# Side-chain replacements in a minibinder against a DUF1059 protein

The target was a DUF1059 domain-containing protein from a Patescibacteria bacterium.

Target sequence: MKVIYCRSFGLDCNAKMKGRTIEDAVNAAINHGVSMHGQVLKDLQTPEKREEIASKAVDEPDDLRPNV

Starting binder: SAKEAVKKVMEEGATAKGIYNVAKLFLGDNPKMLELVGKIVNLLEPELYTSLLGYLANVLTLYEEGEAEDAEEMLSFELAAAEAKAAAKAAANS

Here is the predicted structure of the unmutated complex.
């Protein structure tokens, strides 16, 4: 699972954008920022911005193991 | 697929009814998640419905792939963000 944390962008928000592909996680992050944080869609759709957002993605397993 | 269904709603016009109908198509047997979608729609201005639909496409894709817990988590966080946004707007108007 690809995960992008909203707080990785310095926002006080606990949202996690998840996708099985990095493209899906990035798309979720862009739409969340536009809907909830007043971000401008056209500013986030550039290849440079999409790559920046993608760079914050981490791989997490589908099962949750909080002590492992 | 969820992504195709959402894109069709966007092309027809991102309305509250359209958002709810596409959500019901994939979440029909999950009234909890469907309620979350309805609450989010009621808190957002219509100009944000297209971006909400984009987010929902990911949620519904995870749900149809069997990641129902991850999909519900994404909706729950989105509702919390929508509630915080609405509270901040109300405070600014007082």
């Amino acid at each position: 699972m690809k995960v992008i944390y909203c707080r990785s962008f310095g926002l006080d928000c606990n949202a996690k954008m998840k996708g099985r592909t990095i493209e899906d996680a990035v798309n979720a992050a862009i739409n969340h920022g536009v809907s909830m944080h007043g971000q401008v869609l056209k500013d986030l759709q550039t290849p440079e911005k999409r790559e920046e957002i993608a760079s914050k993605a981490v791989d997490e397993p589908d099962d949750l193991r909080p002590n492992v | 697929s969820a992504k195709e269904a959402v894109k069709k709603v966007m092309e027809e016009g991102a309305t509250a009814k359209g958002i709810y109908n596409v959500a019901k198509l994939f979440l029909g047997d999950n009234p909890k998640m469907l309620e979350l979608v309805g609450k989010i729609v009621n808190l957002l201005e219509p100009e944000l419905y297209t971006s909400l639909l984009g987010y929902l496409a990911n949620v519904l894709t995870l749900y149809e792939e069997g990641e129902a817990e991850d999909a519900e988590e994404m909706l729950s966080f989105e509702l919390a963000a929508a509630e915080a946004k609405a509270a901040a707007k109300a405070a600014a108007n007082s």

Every structure and outcome here was predicted, and nothing was measured.

## G54E, Y55I and L62V

The starting binder served as the template, and all three replacements fell in its helix 4. G54 grazed target N31, Y55 lay against target A28 and H32, and L62 met target M1 and K18. This mutant was predicted to bind far worse. It had no reliable placement on the target. Losing the aromatic ring may have mattered, but no single replacement could be blamed.

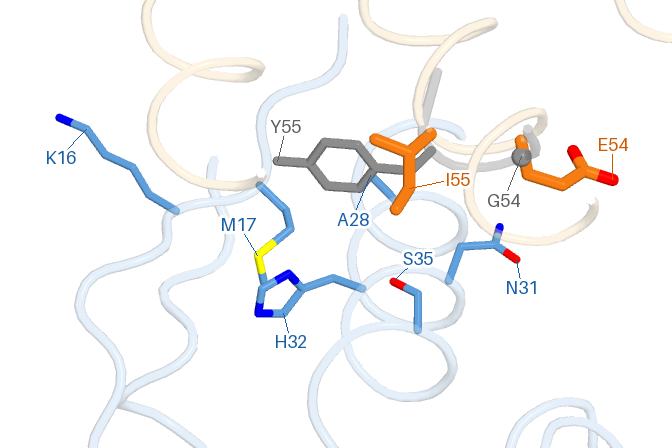
Y55I and G54E near target A28, N31 and H32, with old side chains gray, new ones orange and target residues blue. Only one of the repeated predictions is pictured each time, with dashes for its possible hydrogen bonds; some don't hold up in repeat predictions, and the text doesn't count them.

## K3R and Y55N

Binder K3, in helix 1, formed a salt bridge with target D24, while Y55 covered target A28 and H32. According to the prediction, these replacements made the binder worse at holding the target. R3 kept the bridge, but N55 touched target N31 instead, and hydrogen bonds to target S35 disappeared. The smaller, polar asparagine probably could not cover the surface that tyrosine had.

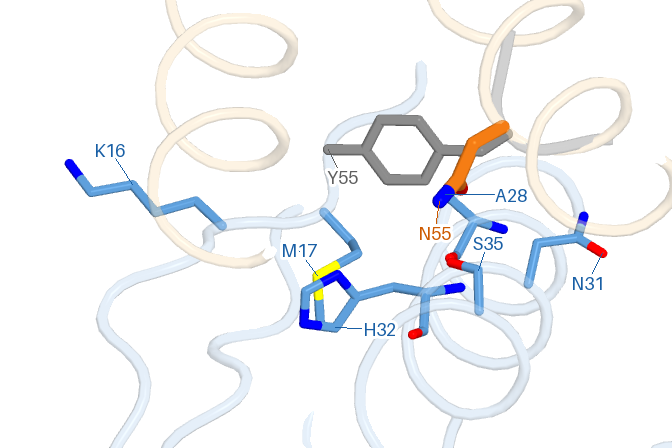
Y55N beside target A28, N31, H32 and S35.

## M74H

Binder M74, in helix 5, rested against target K18. Histidine seemed to hurt predicted binding badly. H74 touched target M17 and K18 and hydrogen-bonded to the K18 backbone, but binder S51, L52 and E65 lost hydrogen bonds. A rigid, polar ring may have fitted less well than flexible methionine, disturbing contacts elsewhere.

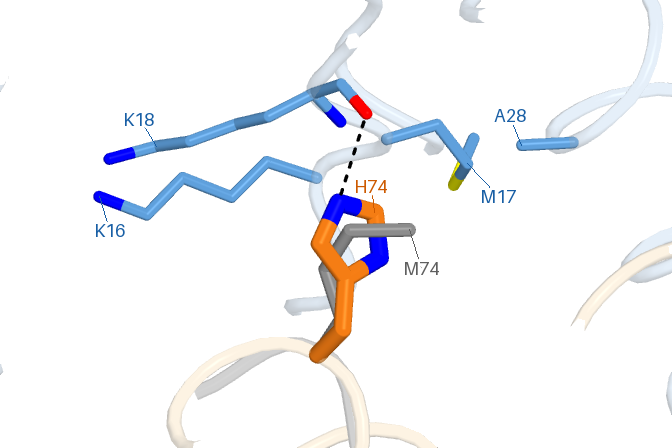
M74H beside target K16, M17, K18 and A28.

## A68K

Binder A68, in helix 5, had no lasting contact with the target. In the model, the lysine mutant performed like the template. K68 made no steady contact either, which probably explained why the added charge mattered so little.

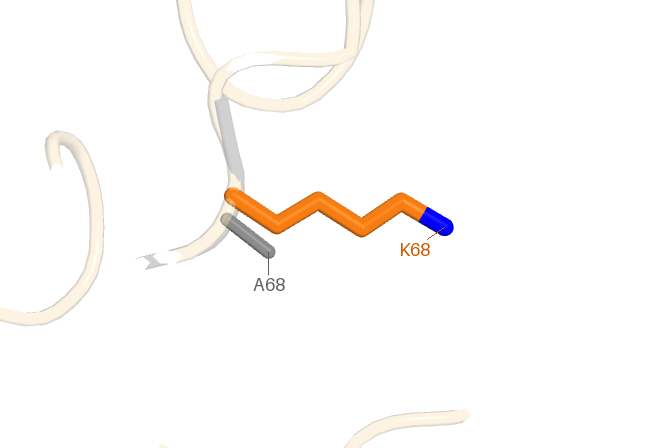
A68K, with no target residue near enough to show.

## S51A

Binder S51, in helix 4, touched target V34 and hydrogen-bonded to S35. The binder bearing S51A was expected to engage the target about as tightly as the template. Alanine sat against both residues, and a new hydrogen bond from binder E78 to target S35 may have offset those lost from binder S51 and L52.

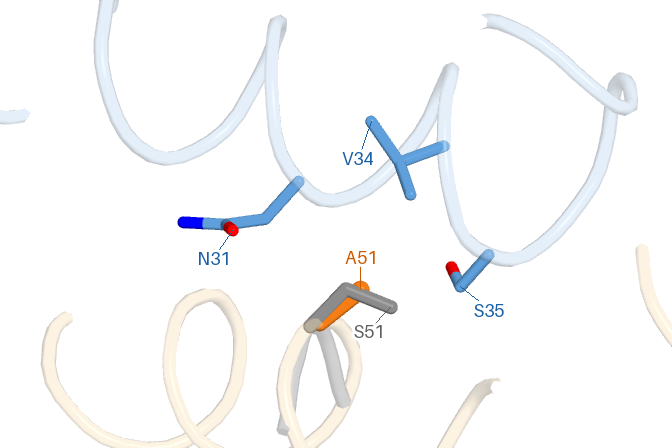
S51A near target N31, V34 and S35.

## L44M

L44, in a binder loop, leaned on target M36. The methionine mutant bound about equally well, going by the model. M44 reached target S35 as well as M36, so one hydrophobic side chain apparently stood in for the other.

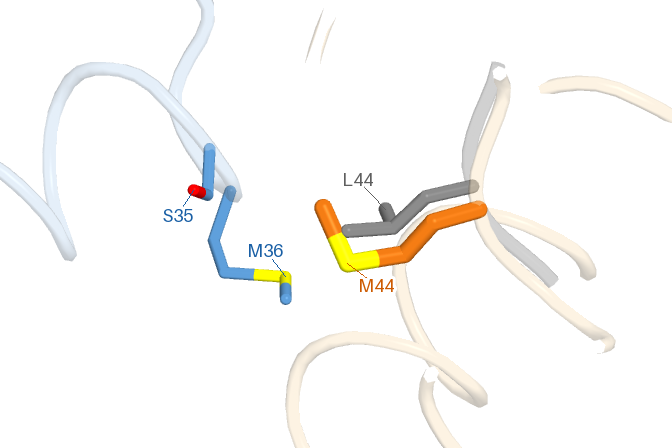
L44M beside target S35 and M36.

## G54Y

Binder G54 only brushed target N31. The prediction left the tyrosine mutant no better or worse at holding the target. The ring settled against N31, while target S35 traded hydrogen bonds with binder S51 and L52 for one with E78. There seemed to be room for bulk, but little reward.

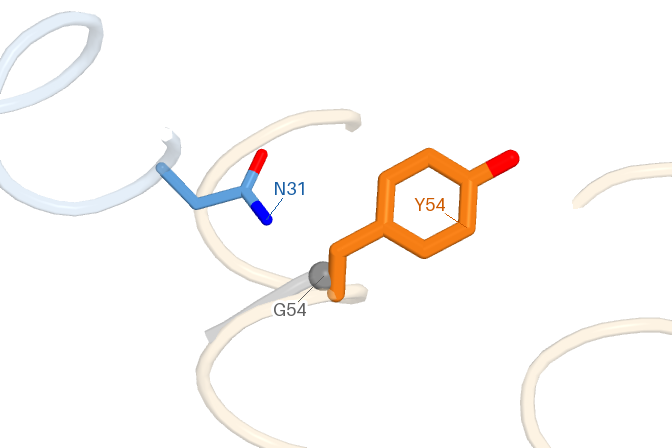
G54Y next to target N31.

## L44R, L62V and M74Q

Binder L44 contacted target M36, L62 met target M1 and K18, and M74 also touched K18. Together the replacements appeared to damage predicted binding severely. No dependable complex emerged. Making two hydrophobic side chains polar and shortening another plausibly removed too much nonpolar surface.

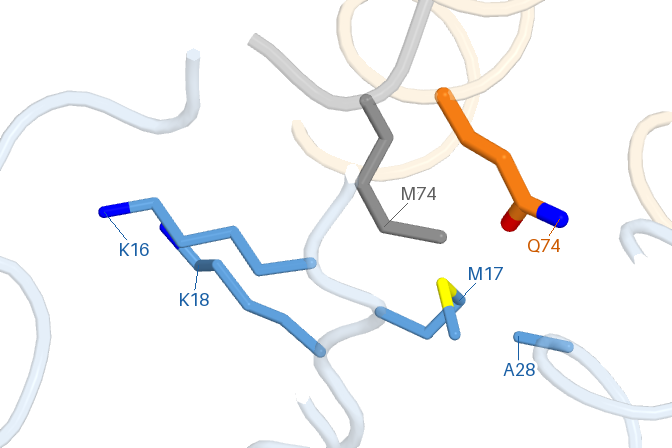
M74Q near target K16, M17 and K18.

## N58T and E69W

Binder N58, in helix 4, lay against target D24 and A28, whereas E69, in helix 5, had no steady partner. This mutant outperformed the template in the prediction and became the new template.

T58 kept the old contacts and added a hydrogen bond to the target D24 backbone. W69 spread over target L64, R65 and P66, near the C terminus. Its broad ring probably extended the interface, although neither replacement was tested alone. Target S35 again switched its hydrogen bonding from binder S51 and L52 to E78.

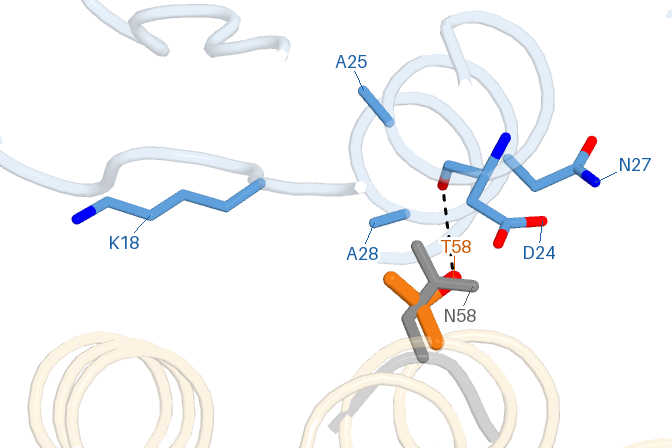
N58T beside target D24, N27 and A28.

## S51A with T58 and W69 in place

Binder S51 now touched target V34 and S35 without a hydrogen bond. With alanine there, the binder was predicted to engage the target far less tightly than the template. It could not be placed with confidence, and the contacts did not explain why a previously neutral replacement was so costly.

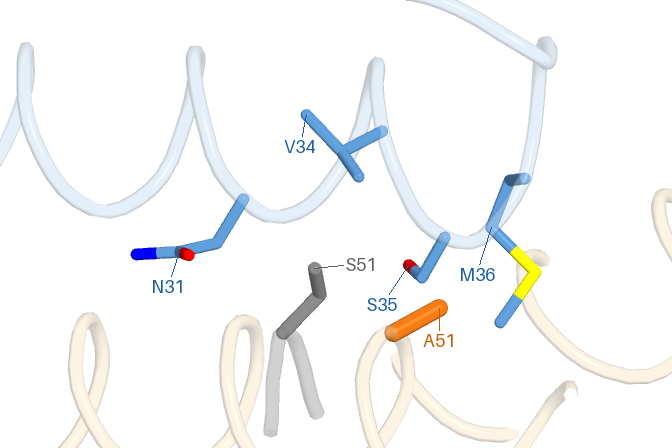
S51A overlaid on the earlier design's pose, near target V34 and S35.

## E73I and A81I

In binder helix 5, E73 formed salt bridges with target K16 and K18, and A81 touched target M36. The double isoleucine mutant bound far worse in the model. Its position on the target was uncertain. Lost charge pairing, crowding at M36, or both could have been responsible.

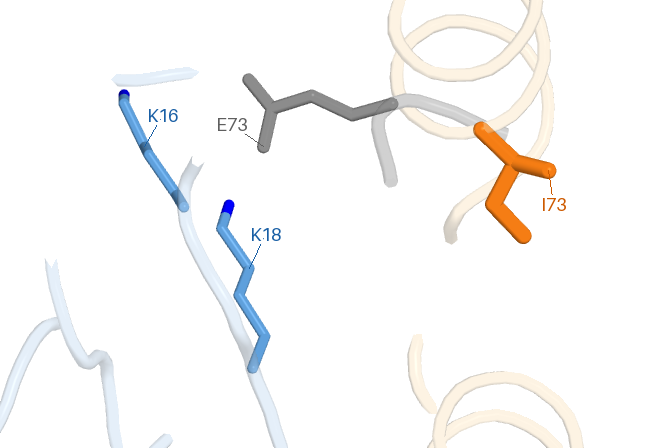
E73I overlaid on the earlier design's pose, beside target K16 and K18.

## F77D

Binder F77, in helix 5, lay across target N14, A15 and K16. According to the prediction, aspartate made the binder better at holding the target, and F77D joined the template.

D77 still touched target A15 and hydrogen-bonded to the K16 backbone. Binder W69 gained a hydrogen bond to the target R65 backbone, and S51 regained its bond to target S35, which E78 lost. A carboxylate can accept a hydrogen bond from a backbone NH, which probably suited this target strand better than a phenyl ring did.

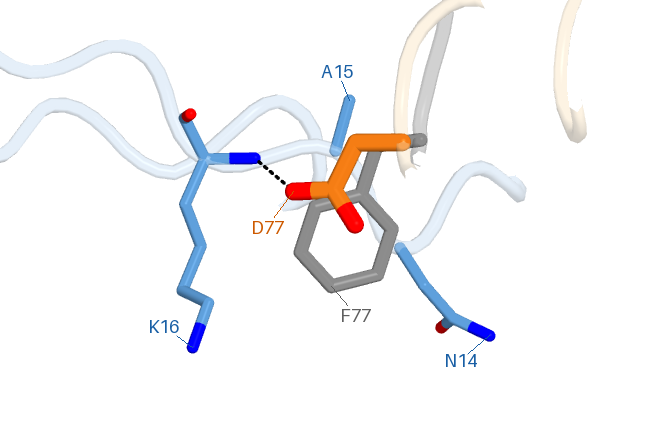
F77D beside target N14, A15 and K16.

## D70E

Binder D70, in helix 5, touched target M1, formed a salt bridge with K18 and hydrogen-bonded to the D63 backbone, close to the negative charges of D62 and D63. Glutamate seemed to hurt computed binding greatly. No trustworthy bound arrangement was found. Since the charge was unchanged, the extra methylene probably misplaced the carboxylate in a tight spot with acidic neighbors.

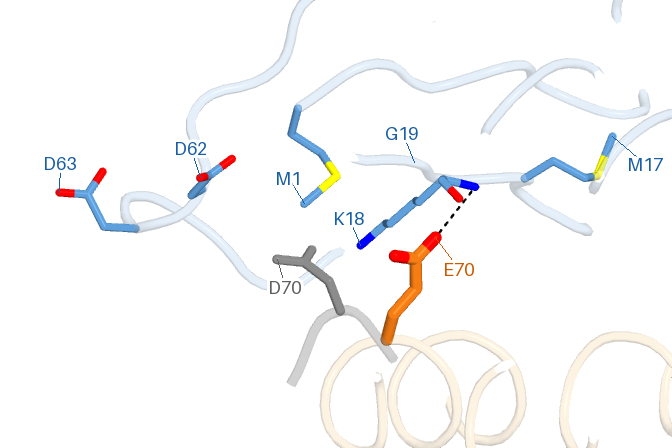
D70E among target M1, K18, D62 and D63.

## W69T and D70R

Binder W69 lay along target D63, R65, P66 and N67, while D70 paired with target K18. The mutant fell far short of the template in the prediction. It gave no convincing complex. Threonine likely covered less of the target's tail, and arginine may have repelled K18, but the effects could not be separated.

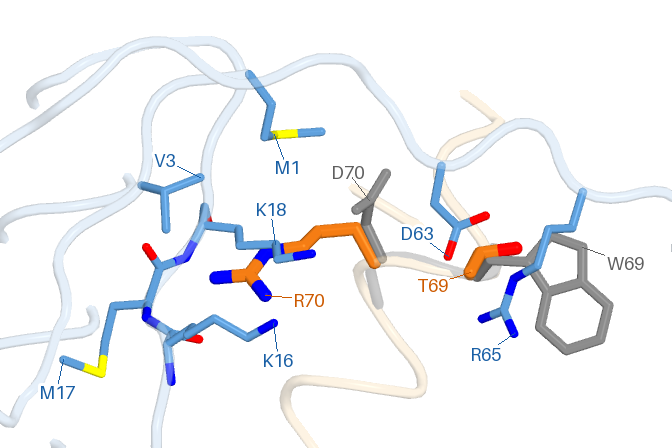
D70R and W69T overlaid on the earlier design's pose, near target K18, D63 and R65.

## L48F, E65I and E67L

Binder L48, in helix 4, touched target S35, while E65 in that helix and E67 in the following loop formed salt bridges with target R20. The binder bearing these replacements was expected to engage the target much less tightly than the template. Its placement was unresolved. Removing the acids around R20 was a plausible cause, though the bulkier F48 may have contributed.

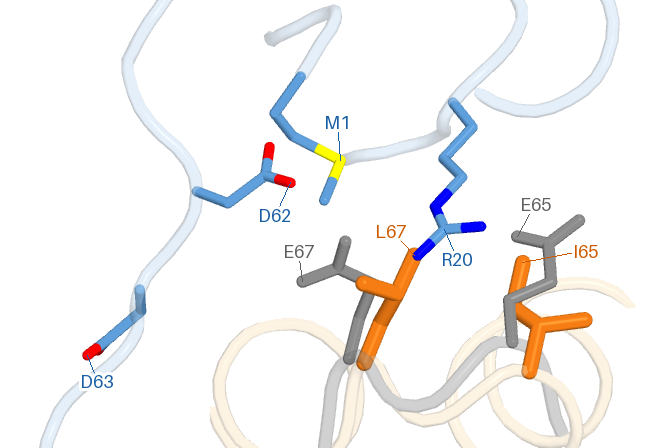
E67L and E65I overlaid on the earlier design's pose, near target M1, R20 and D62.

## L27I, S51A and A68K

Binder L27, in helix 2, and A68 had no steady target contacts, while S51 touched target N31 and V34 and hydrogen-bonded to S35. This mutant was predicted to bind better, and all three replacements entered the template.

A51 sat against target V34 and S35, and binder E78 took over the hydrogen bond to S35. Neither I27 nor K68 made a lasting contact. These changes did not explain the gain, especially as S51A alone had been neutral in one template and very harmful in another.

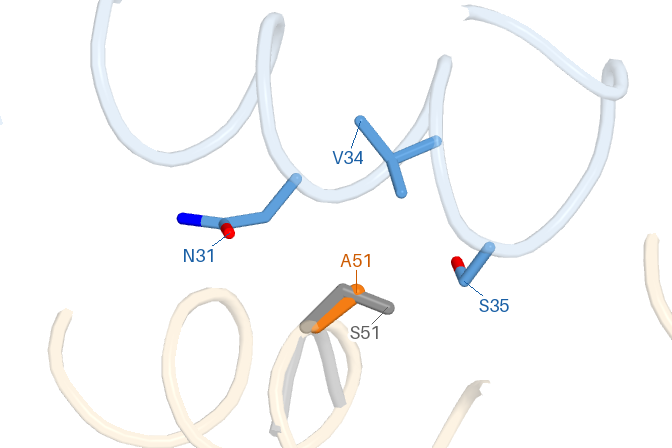
S51A beside target N31, V34 and S35.

## K3M, L62V and E78R

Binder K3 paired with target D24, and L62 covered target M1, K18 and G19. E78, in helix 5, hydrogen-bonded to target H32 and S35 and touched M36. By the prediction, the replacements made the binder far worse at holding the target. No credible bound structure resulted. The lost charge pair, the shorter valine and the charge reversal were all possible causes.

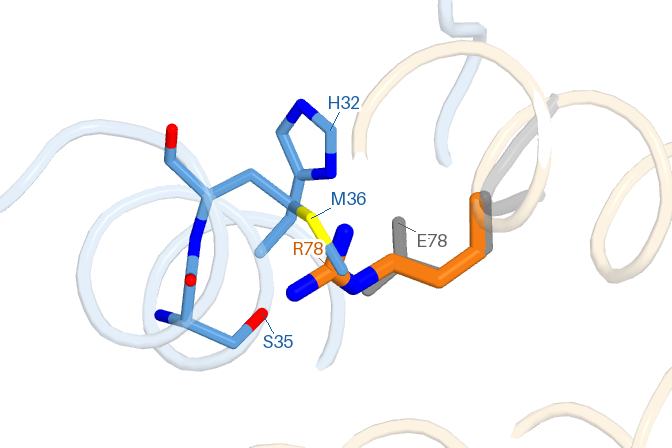
E78R overlaid on the earlier design's pose, near target H32, S35 and M36.

## G54R, E65K and A81N

Binder G54 skimmed target N31, E65 formed a salt bridge with target R20, and A81 touched target M36. The combination seemed to hurt predicted binding. R54 contacted N31 and N81 stayed against M36, but K65 had no steady partner, and binder W69 and D77 lost their hydrogen bonds to the target backbone. Putting a positive charge near R20 was a likely contributor.

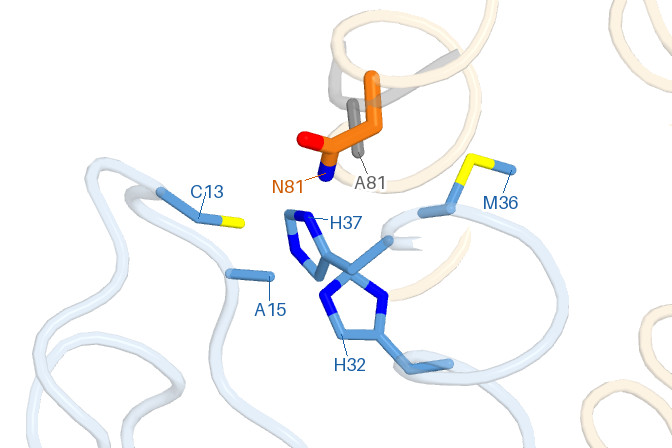
A81N near target H32, M36 and H37.

## The final design and what the predictions favored

The best design carried L27I, S51A, N58T, A68K, E69W and F77D, and was predicted to bind far better than the starting binder.

Final sequence: SAKEAVKKVMEEGATAKGIYNVAKLFIGDNPKMLELVGKIVNLLEPELYTALLGYLATVLTLYEEGEKWDAEEMLSDELAAAEAKAAAKAAANS

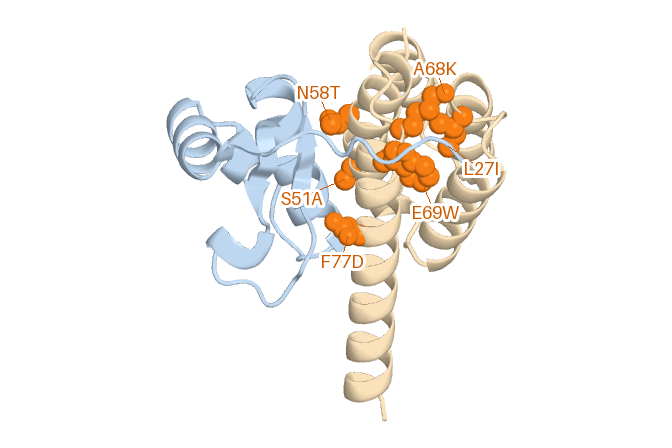
The final complex, with the target pale blue, the binder pale orange and side chains that differ from the start as orange spheres.

The predictions favored acidic binder residues facing the target's basic ones: E65 and E67 at R20, E73 at K16 and K18, and aspartate, rather than glutamate, at position 70 beside K18. They also favored keeping hydrophobic cover, with binder Y55 on target A28 and H32, and L62 and M74 around target K18. Binder L44, A81 and E78 gathered around target M36, and methionine served as well as leucine at 44.

The gains with a visible explanation came from D77 bonding to the target's strand backbone, and from the pair of T58 at target D24 and a large aromatic, W69, along the target's tail. The models disfavored histidine at binder position 74, along with combinations that shrank Y55 or L62 or that removed or reversed the interface acids. Alanine at 51 depended on its background and would need checking in any new template.